# Editing an antibody against a GIY-YIG nuclease family protein

A phenylalanine on a helix marks this site, alongside an arginine and a strand bearing tyrosines and glutamates. The target is a GIY-YIG nuclease family protein from the Bacteroidota/Chlorobiota group, possibly one domain of it, and the binder is an antibody Fv.

Target: MNFVYVLKSQQDGKRYIGLTNNLEKRLRQHNSGKVKSTKNRRPFSLVYYEEFEDRSEAAQREKFFKTGKGREFLNNKLMVL

Starting binder: VH: EVQLLESGGDLIQPGGSLRLSCAASGVTVSKSQMSWVRQAPGKGLEWVSIIPILGETHYADSVKGRFTISRDNSKNTLYLQMHSLRAEDTAVYYCARFTSNSGFIVWGKGTTVTVSS VL: DIVMTQSPSFLSASVGDRVTITCRASQGILEFLAWYQQKPGKAPKLLIQAISTLRSGVPSRFSGSGSGTEFTLTISSLQPEDFATYYCQQNFSNSLTFGQGTKVEIK

This is the structural model for those sequences.
Amino acid sequence: MNFVYVLKSQQDGKRYIGLTNNLEKRLRQHNSGKVKSTKNRRPFSLVYYEEFEDRSEAAQREKFFKTGKGREFLNNKLMVL
Amino acid sequence: EVQLLESGGDLIQPGGSLRLSCAASGVTVSKSQMSWVRQAPGKGLEWVSIIPILGETHYADSVKGRFTISRDNSKNTLYLQMHSLRAEDTAVYYCARFTSNSGFIVWGKGTTVTVSS
Amino acid sequence: DIVMTQSPSFLSASVGDRVTITCRASQGILEFLAWYQQKPGKAPKLLIQAISTLRSGVPSRFSGSGSGTEFTLTISSLQPEDFATYYCQQNFSNSLTFGQGTKVEIK
């Protein structure tokens, strides 16, 4: 199972979007400082994720979330919370 | 291959308690979003509860405060603890694997709960 | 909770007919709409996810469309194995509600 996930930095309030096969382990890696790109933005909360059986579909979705239309989608999805 | 097998359905009186189990194979319950969905005789599907990979459990309003979803990771098993059972809880109870993008992708065969005096 | 309302609740049709089932949500659900097929005595089966994406192995005569609050399931040429009950379901909220179902029977 492949996960496209969205984190929110408690430091700067901005999102991080990634892809993993182990959501729980990856969140721990981000928050323990093992990911260079996010080390200085800790701590993170998981605010959204989608599951994909096909890694290729997950990769396409990750790219979509990094576009302007993808940001609009996420804004609408997360505002309903 | 993912397989889900429910058990623990029984005939019980109103106000009684019952615990349903769902044994999983081919999937790790602690790494999956797992749910219970029920169907009363001759009626439609009704979502009951969900336990996510991370975060809070959620319940249908009709069962809130009476039902508890949980899992035992060492047994790879999902549970539904039911209290204060009512006639309207009579149904086939399905264990299902949920994914956010797709929905309920895998279903068990169901276990029958009958609440009657 | 988001209320999902299907129309019709019951449909009588012949083999070869085009069948359309409508599902309406009480509020917008974006793309988080699924369709299930259930035959008597069997567990439901996921047919369509994300409004219009067919599950692997689902025949191409099945299609889904819609946006916002209104969605349709279409069977372009009904086959004998398609006589079943169909459910829509939203997975937008943490409360994963189903429509009441549409029973498709032979005419």

All structures and effects here come from comparing computer-predicted complexes, and none is measured. Numbering runs sequentially along each chain. Binder residues are marked VH or VL, and unmarked residues belong to the target. Each candidate makes one edit to the baseline, the best design so far.

## Candidate 1: VH position 53

In CDR-H2, VH I53 rests against F3 and Y49. Say we engineer I to W at position 53. Gain, loss, or no real change in binding?

Prediction: A gain. The tryptophan keeps Y49 and trades F3 for L23 and E24, its broad ring probably bridging strand and helix. VH N101 gains a hydrogen bond to the E51 backbone, while VH Q33 loses its bond to Y49 and VH L54 leaves E24. This becomes the baseline.

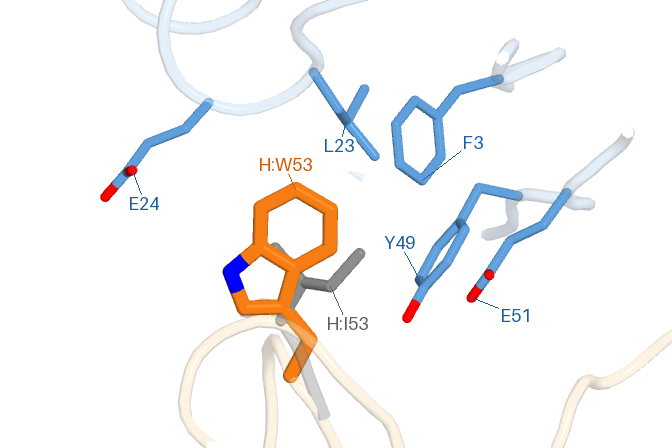
VH I to W at position 53 near F3, L23, E24, Y49 and E51, with the old side chain gray, the new one orange and target residues blue. Each close-up shows one of several predicted models, with close polar atoms joined by dashes; the text goes by what most predictions agree on, which may be fewer bonds.

## Candidate 2: VL position 32

VL F32, in CDR-L1, lies against F73 and K77. Compared with the baseline, does F to E at position 32 improve binding?

Prediction: No, binding declines. The pose shifts, and the glutamate keeps F73 but loses K77. It pairs with R61 as VL E31 loses that salt bridge, so the likely result is less nonpolar contact with no extra charge pairing.

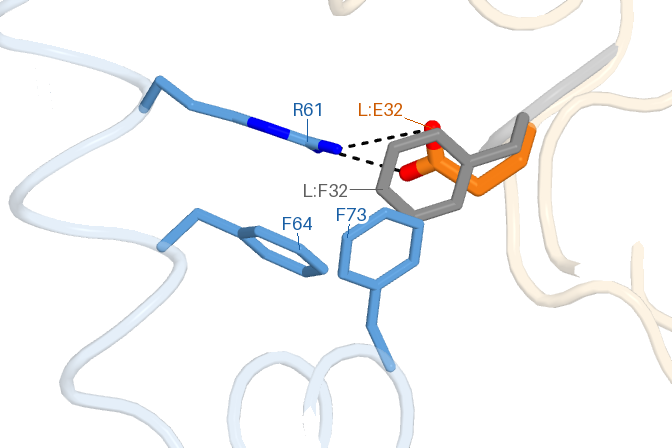
VL F to E at position 32 with R61, F64 and F73, the old binder overlaid on the new pose.

## Candidate 3: VL position 32

Could F to V at position 32, replacing the same ring against F73 and K77, give a tighter hold?

Prediction: No, a looser hold. Valine only grazes F73 and misses K77, while VL F92 trades V80 for F73 and N76. Being nonpolar seems insufficient without the ring's reach.

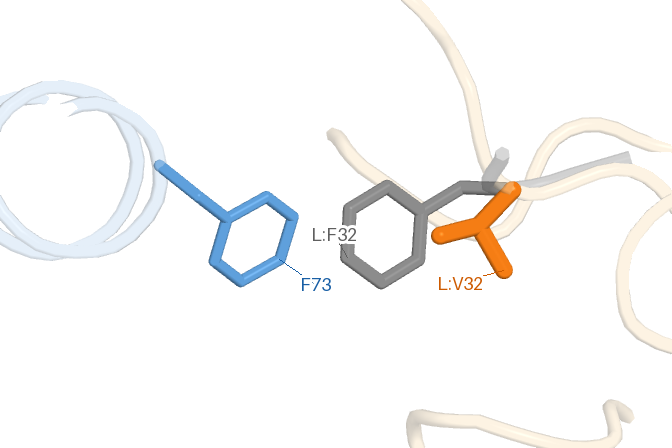
VL F to V at position 32 beside F73, the old binder overlaid on the new pose.

## Candidate 4: VL position 31

VL E31, in CDR-L1, forms a salt bridge with R61, touches F73 and sits near the like-charged E50. Would one anticipate weaker binding from E to W at position 31?

Prediction: Yes, much weaker. The variant has no dependable placement on the target. A bulky ring may fit poorly between these neighbours.

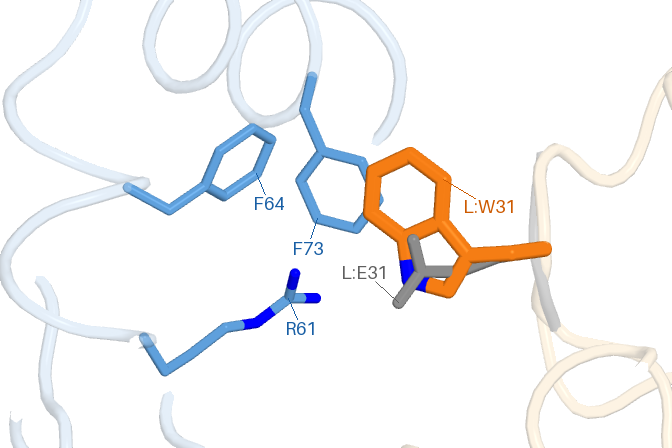
VL E to W at position 31, overlaid on the earlier pose with R61, F64 and F73.

## Candidate 5: VL position 31

Can E to L at position 31, replacing the glutamate that meets R61 and F73, be regarded as beneficial?

Prediction: No, it is severely detrimental, and the binding pose becomes uncertain. Leucine is much smaller than tryptophan, so a shared problem may be nonpolar groups beside the charged R61 and E50.

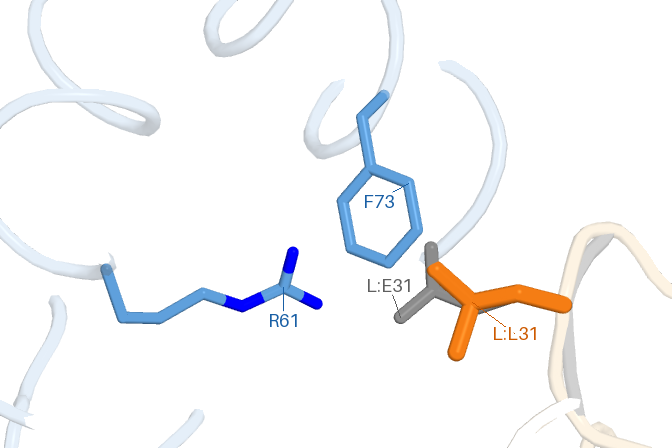
VL E to L at position 31, overlaid on the earlier pose with R61 and F73.

## Candidate 6: VH position 101

In CDR-H3, VH N101 touches E50 and hydrogen-bonds to the E51 backbone. Suppose we introduce N to D at position 101. Does binding rise, fall or stay level?

Prediction: It falls steeply, with no reliable pose. Aspartate has nearly the same shape, but it lacks the amide's hydrogen-bond donor and probably suffers repulsion from the two glutamates.

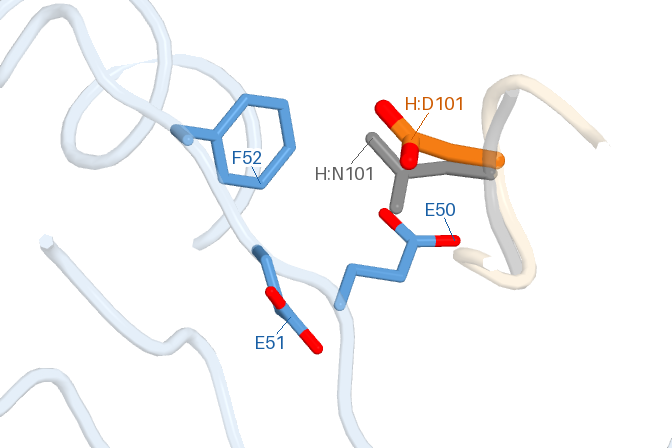
VH N to D at position 101, overlaid on the earlier pose with E50, E51 and F52.

## Candidate 7: VH position 100

VH S100, in CDR-H3, brushes Y48 and Y49. Does the version with S to G at position 100 bind better than the baseline?

Prediction: No, binding declines sharply, and no convincing complex emerges. Such light contacts hardly explain this, though glycine may make the loop too flexible.

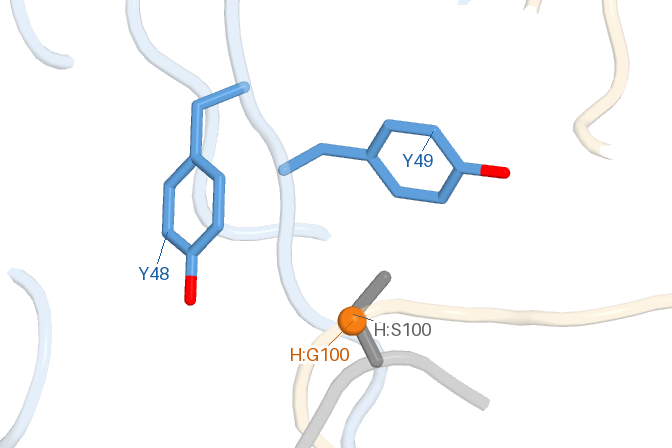
VH S to G at position 100 near Y48 and Y49.

## Candidate 8: VH position 99

VH T99, also in CDR-H3, just reaches E51. Could T to I at position 99 tighten the binder's grip?

Prediction: No, the grip loosens. Isoleucine presses more fully against E51, but VH N101 loses its hydrogen bond to that residue's backbone. Nonpolar contact with an acid is probably a poor exchange for the bond.

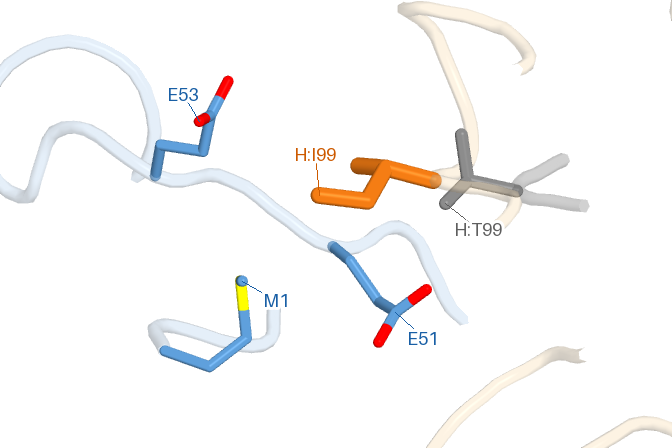
VH T to I at position 99 with M1, E51 and E53.

## Candidate 9: VH position 53

VH W53 spans L23, E24 and Y49. Should we expect W to K at position 53 to bind less well than the baseline?

Prediction: Yes, far less well, and the pose is no longer trustworthy. Lysine could in principle pair with E24, but this patch appears to need broad nonpolar cover.

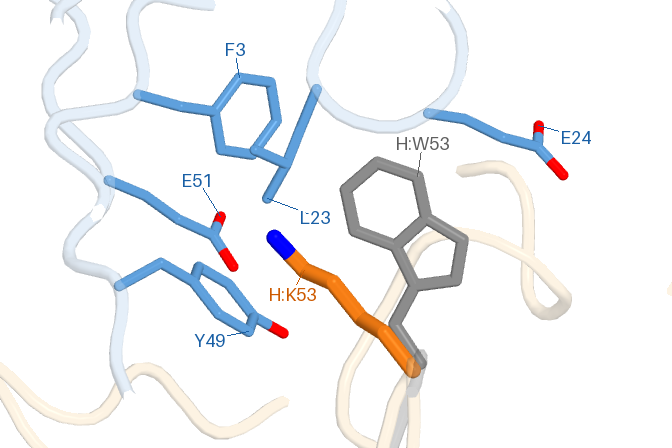
VH W to K at position 53, overlaid on the earlier pose with F3, L23, E24, Y49 and E51.

## Candidate 10: VH position 33

In CDR-H1, VH Q33 now only skims Y49. Is Q to L at position 33 helpful for engaging the target?

Prediction: No, it is inconsequential. Leucine skims Y49 too, and VL F92 picks up N76. The position seems to contribute little in this baseline, which keeps its glutamine.

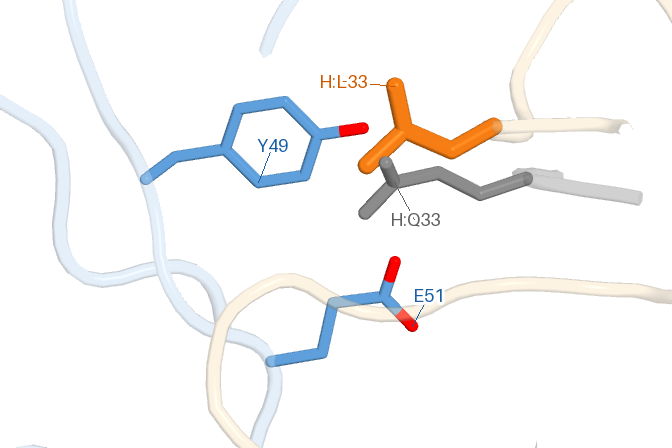
VH Q to L at position 33 near Y49 and E51.

## Candidate 11: VL position 92

VL F92, in CDR-L3, sits against K77 and V80, and its backbone hydrogen-bonds to K77. Say we make the edit F to W at position 92. Gain, loss, or no real change?

Prediction: A large loss, leaving no credible pose. The larger ring may crowd the helix and disturb the backbone bond.

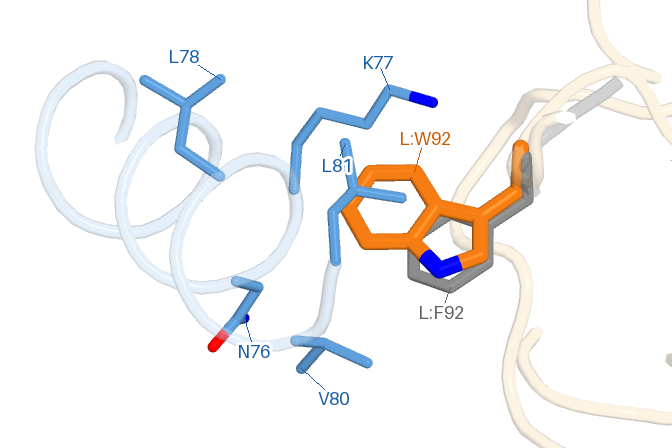
VL F to W at position 92, overlaid on the earlier pose with N76, K77, L78, V80 and L81.

## Candidate 12: VL position 31

VL E31 pairs with R61 and touches F73, close to E50. Does E to N at position 31 improve on the baseline?

Prediction: No, binding is on a par. Asparagine keeps F73 without the salt bridge, so that bridge is dispensable. Relief from repulsion by E50 may offset its loss. The baseline retains glutamate.

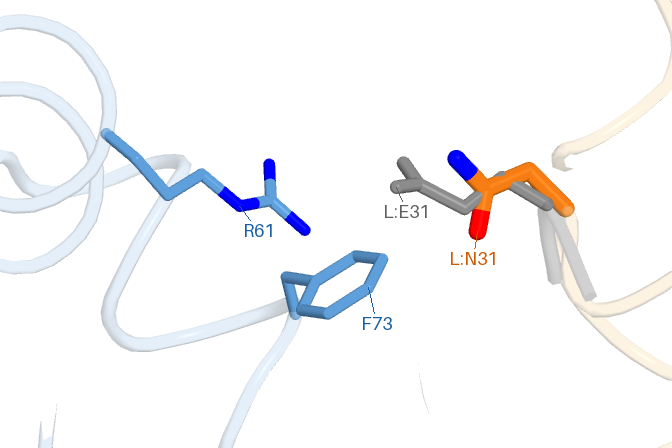
VL E to N at position 31 beside R61 and F73.

## Candidate 13: VL position 31

Could E to D at position 31, shortening the acid that contacts R61 and F73, strengthen the hold?

Prediction: No, the hold is far looser, and the binder finds no assured position. Since asparagine is tolerated, length alone is not the explanation. Aspartate may keep the repulsion from E50 while reaching R61 poorly.

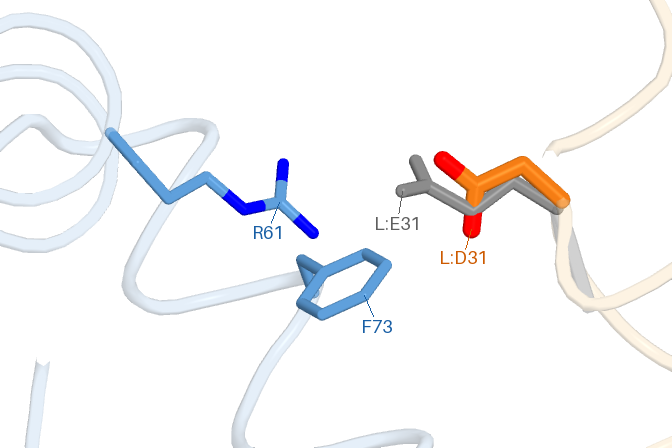
VL E to D at position 31, overlaid on the earlier pose with R61 and F73.

## Candidate 14: VL position 94

VL N94, in CDR-L3, makes no consistent contact with the target. Would one anticipate poorer binding from N to R at position 94?

Prediction: No, one would anticipate better binding. Arginine lies against L81, the target's last residue, and hydrogen-bonds to its backbone. Its length probably brings this chain end within reach. The edit joins VH W53 in the baseline.

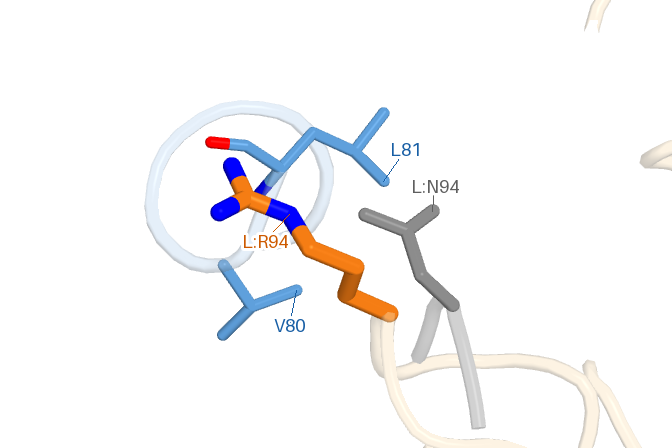
VL N to R at position 94 near V80 and L81.

## Candidate 15: VH position 52

VH P52, in CDR-H2, has no lasting contact with the target. Can P to E at position 52 be counted as a benefit?

Prediction: No, it makes little difference. Glutamate likewise finds no regular partner, which probably explains the result, although VH W53 adds contact with L27. Proline stays.

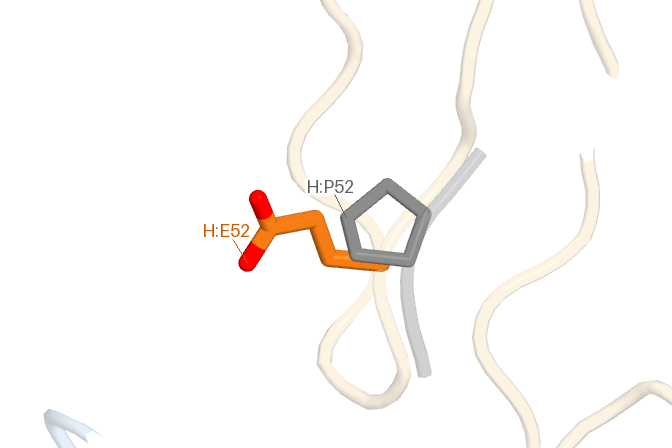
VH P to E at position 52, with no target residue close enough to draw.

## Candidate 16: VH position 53

VH W53 covers L23, E24 and Y49. Suppose we apply W to I at position 53, restoring the starting residue. Is binding stronger, weaker or similar?

Prediction: Weaker. Isoleucine returns to F3 and Y49. VH Q33 regains Y49 and VH L54 regains E24, but VH K31 loses a salt bridge with E24. The ring's reach to the helix again seems valuable.

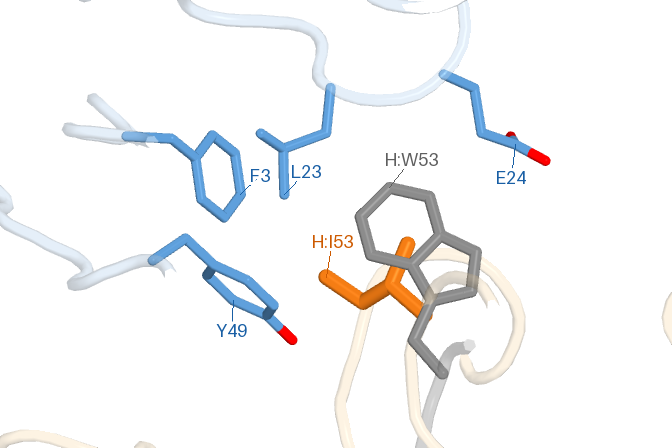
VH W to I at position 53 with F3, L23, E24 and Y49.

## Candidate 17: VL position 92

With VL R94 in place, VL F92 touches N76, K77 and V80 and keeps its backbone bond to K77. Does F to W at position 92 improve binding in this setting?

Prediction: No, binding drops heavily, and the pose is again unresolved. The same result in two baselines suggests limited room against this helix.

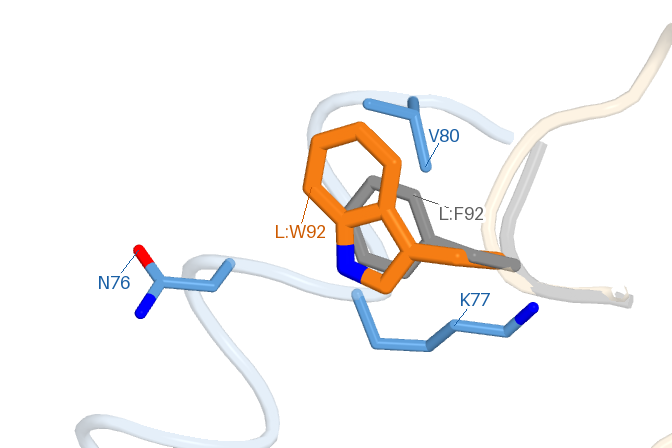
VL F to W at position 92, overlaid on the earlier pose with N76, K77 and V80.

## Candidate 18: VH position 100

VH S100 now rests against Y48. Could S to N at position 100 give a firmer hold?

Prediction: Yes, a firmer hold. Asparagine keeps Y48 and adds a hydrogen bond to the Y49 backbone, while VH W53 gains F3. The longer polar side chain probably helps secure CDR-H3 along the strand. The edit is kept.

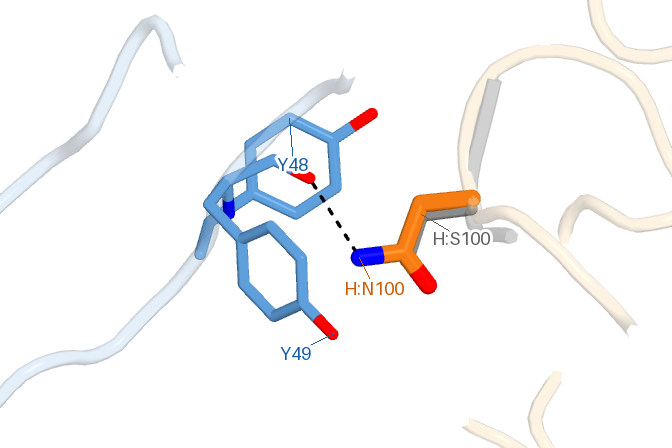
VH S to N at position 100 beside Y48 and Y49.

## The resulting design

The best design carries I to W at VH position 53, S to N at VH position 100 and N to R at VL position 94. Its modelled interface is confident, and its predicted binding is far better than that of the starting binder.

Final binder: VH: EVQLLESGGDLIQPGGSLRLSCAASGVTVSKSQMSWVRQAPGKGLEWVSIIPWLGETHYADSVKGRFTISRDNSKNTLYLQMHSLRAEDTAVYYCARFTNNSGFIVWGKGTTVTVSS VL: DIVMTQSPSFLSASVGDRVTITCRASQGILEFLAWYQQKPGKAPKLLIQAISTLRSGVPSRFSGSGSGTEFTLTISSLQPEDFATYYCQQNFSRSLTFGQGTKVEIK

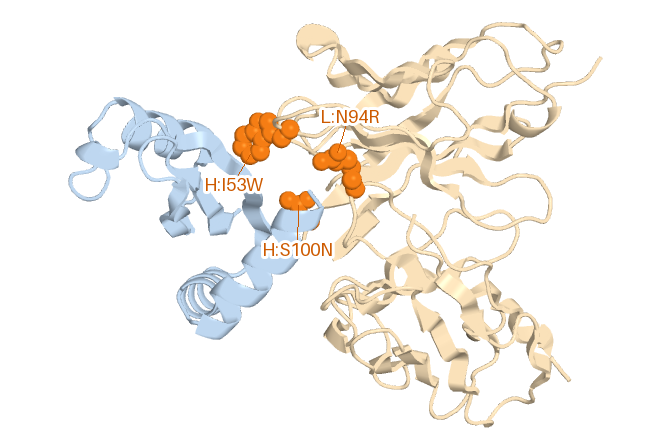
The whole final complex, with the target pale blue, the binder pale orange and side chains that differ from the start as orange spheres.

## What does this target want from a binder?

On the VH side, the predictions favor a broad aromatic at position 53, covering F3, L23, E24 and Y49. Neutral amides at VH 100 and 101 suit the backbone of Y49 and E51, and threonine is preferred to isoleucine at VH 99. VH K31 and VH R97 form salt bridges with E24 and E51, though neither is tested by an edit.

On the VL side, they favor phenylalanine at positions 32 and 92, against the helical stretch from F73 to V80, and arginine at VL 94 to reach L81. VL 31 accepts glutamate or asparagine.

The predictions argue against lysine at VH 53, glycine at VH 100 and aspartate at VH 101. They also disfavor tryptophan, leucine or aspartate at VL 31, glutamate or valine at VL 32, and tryptophan at VL 92.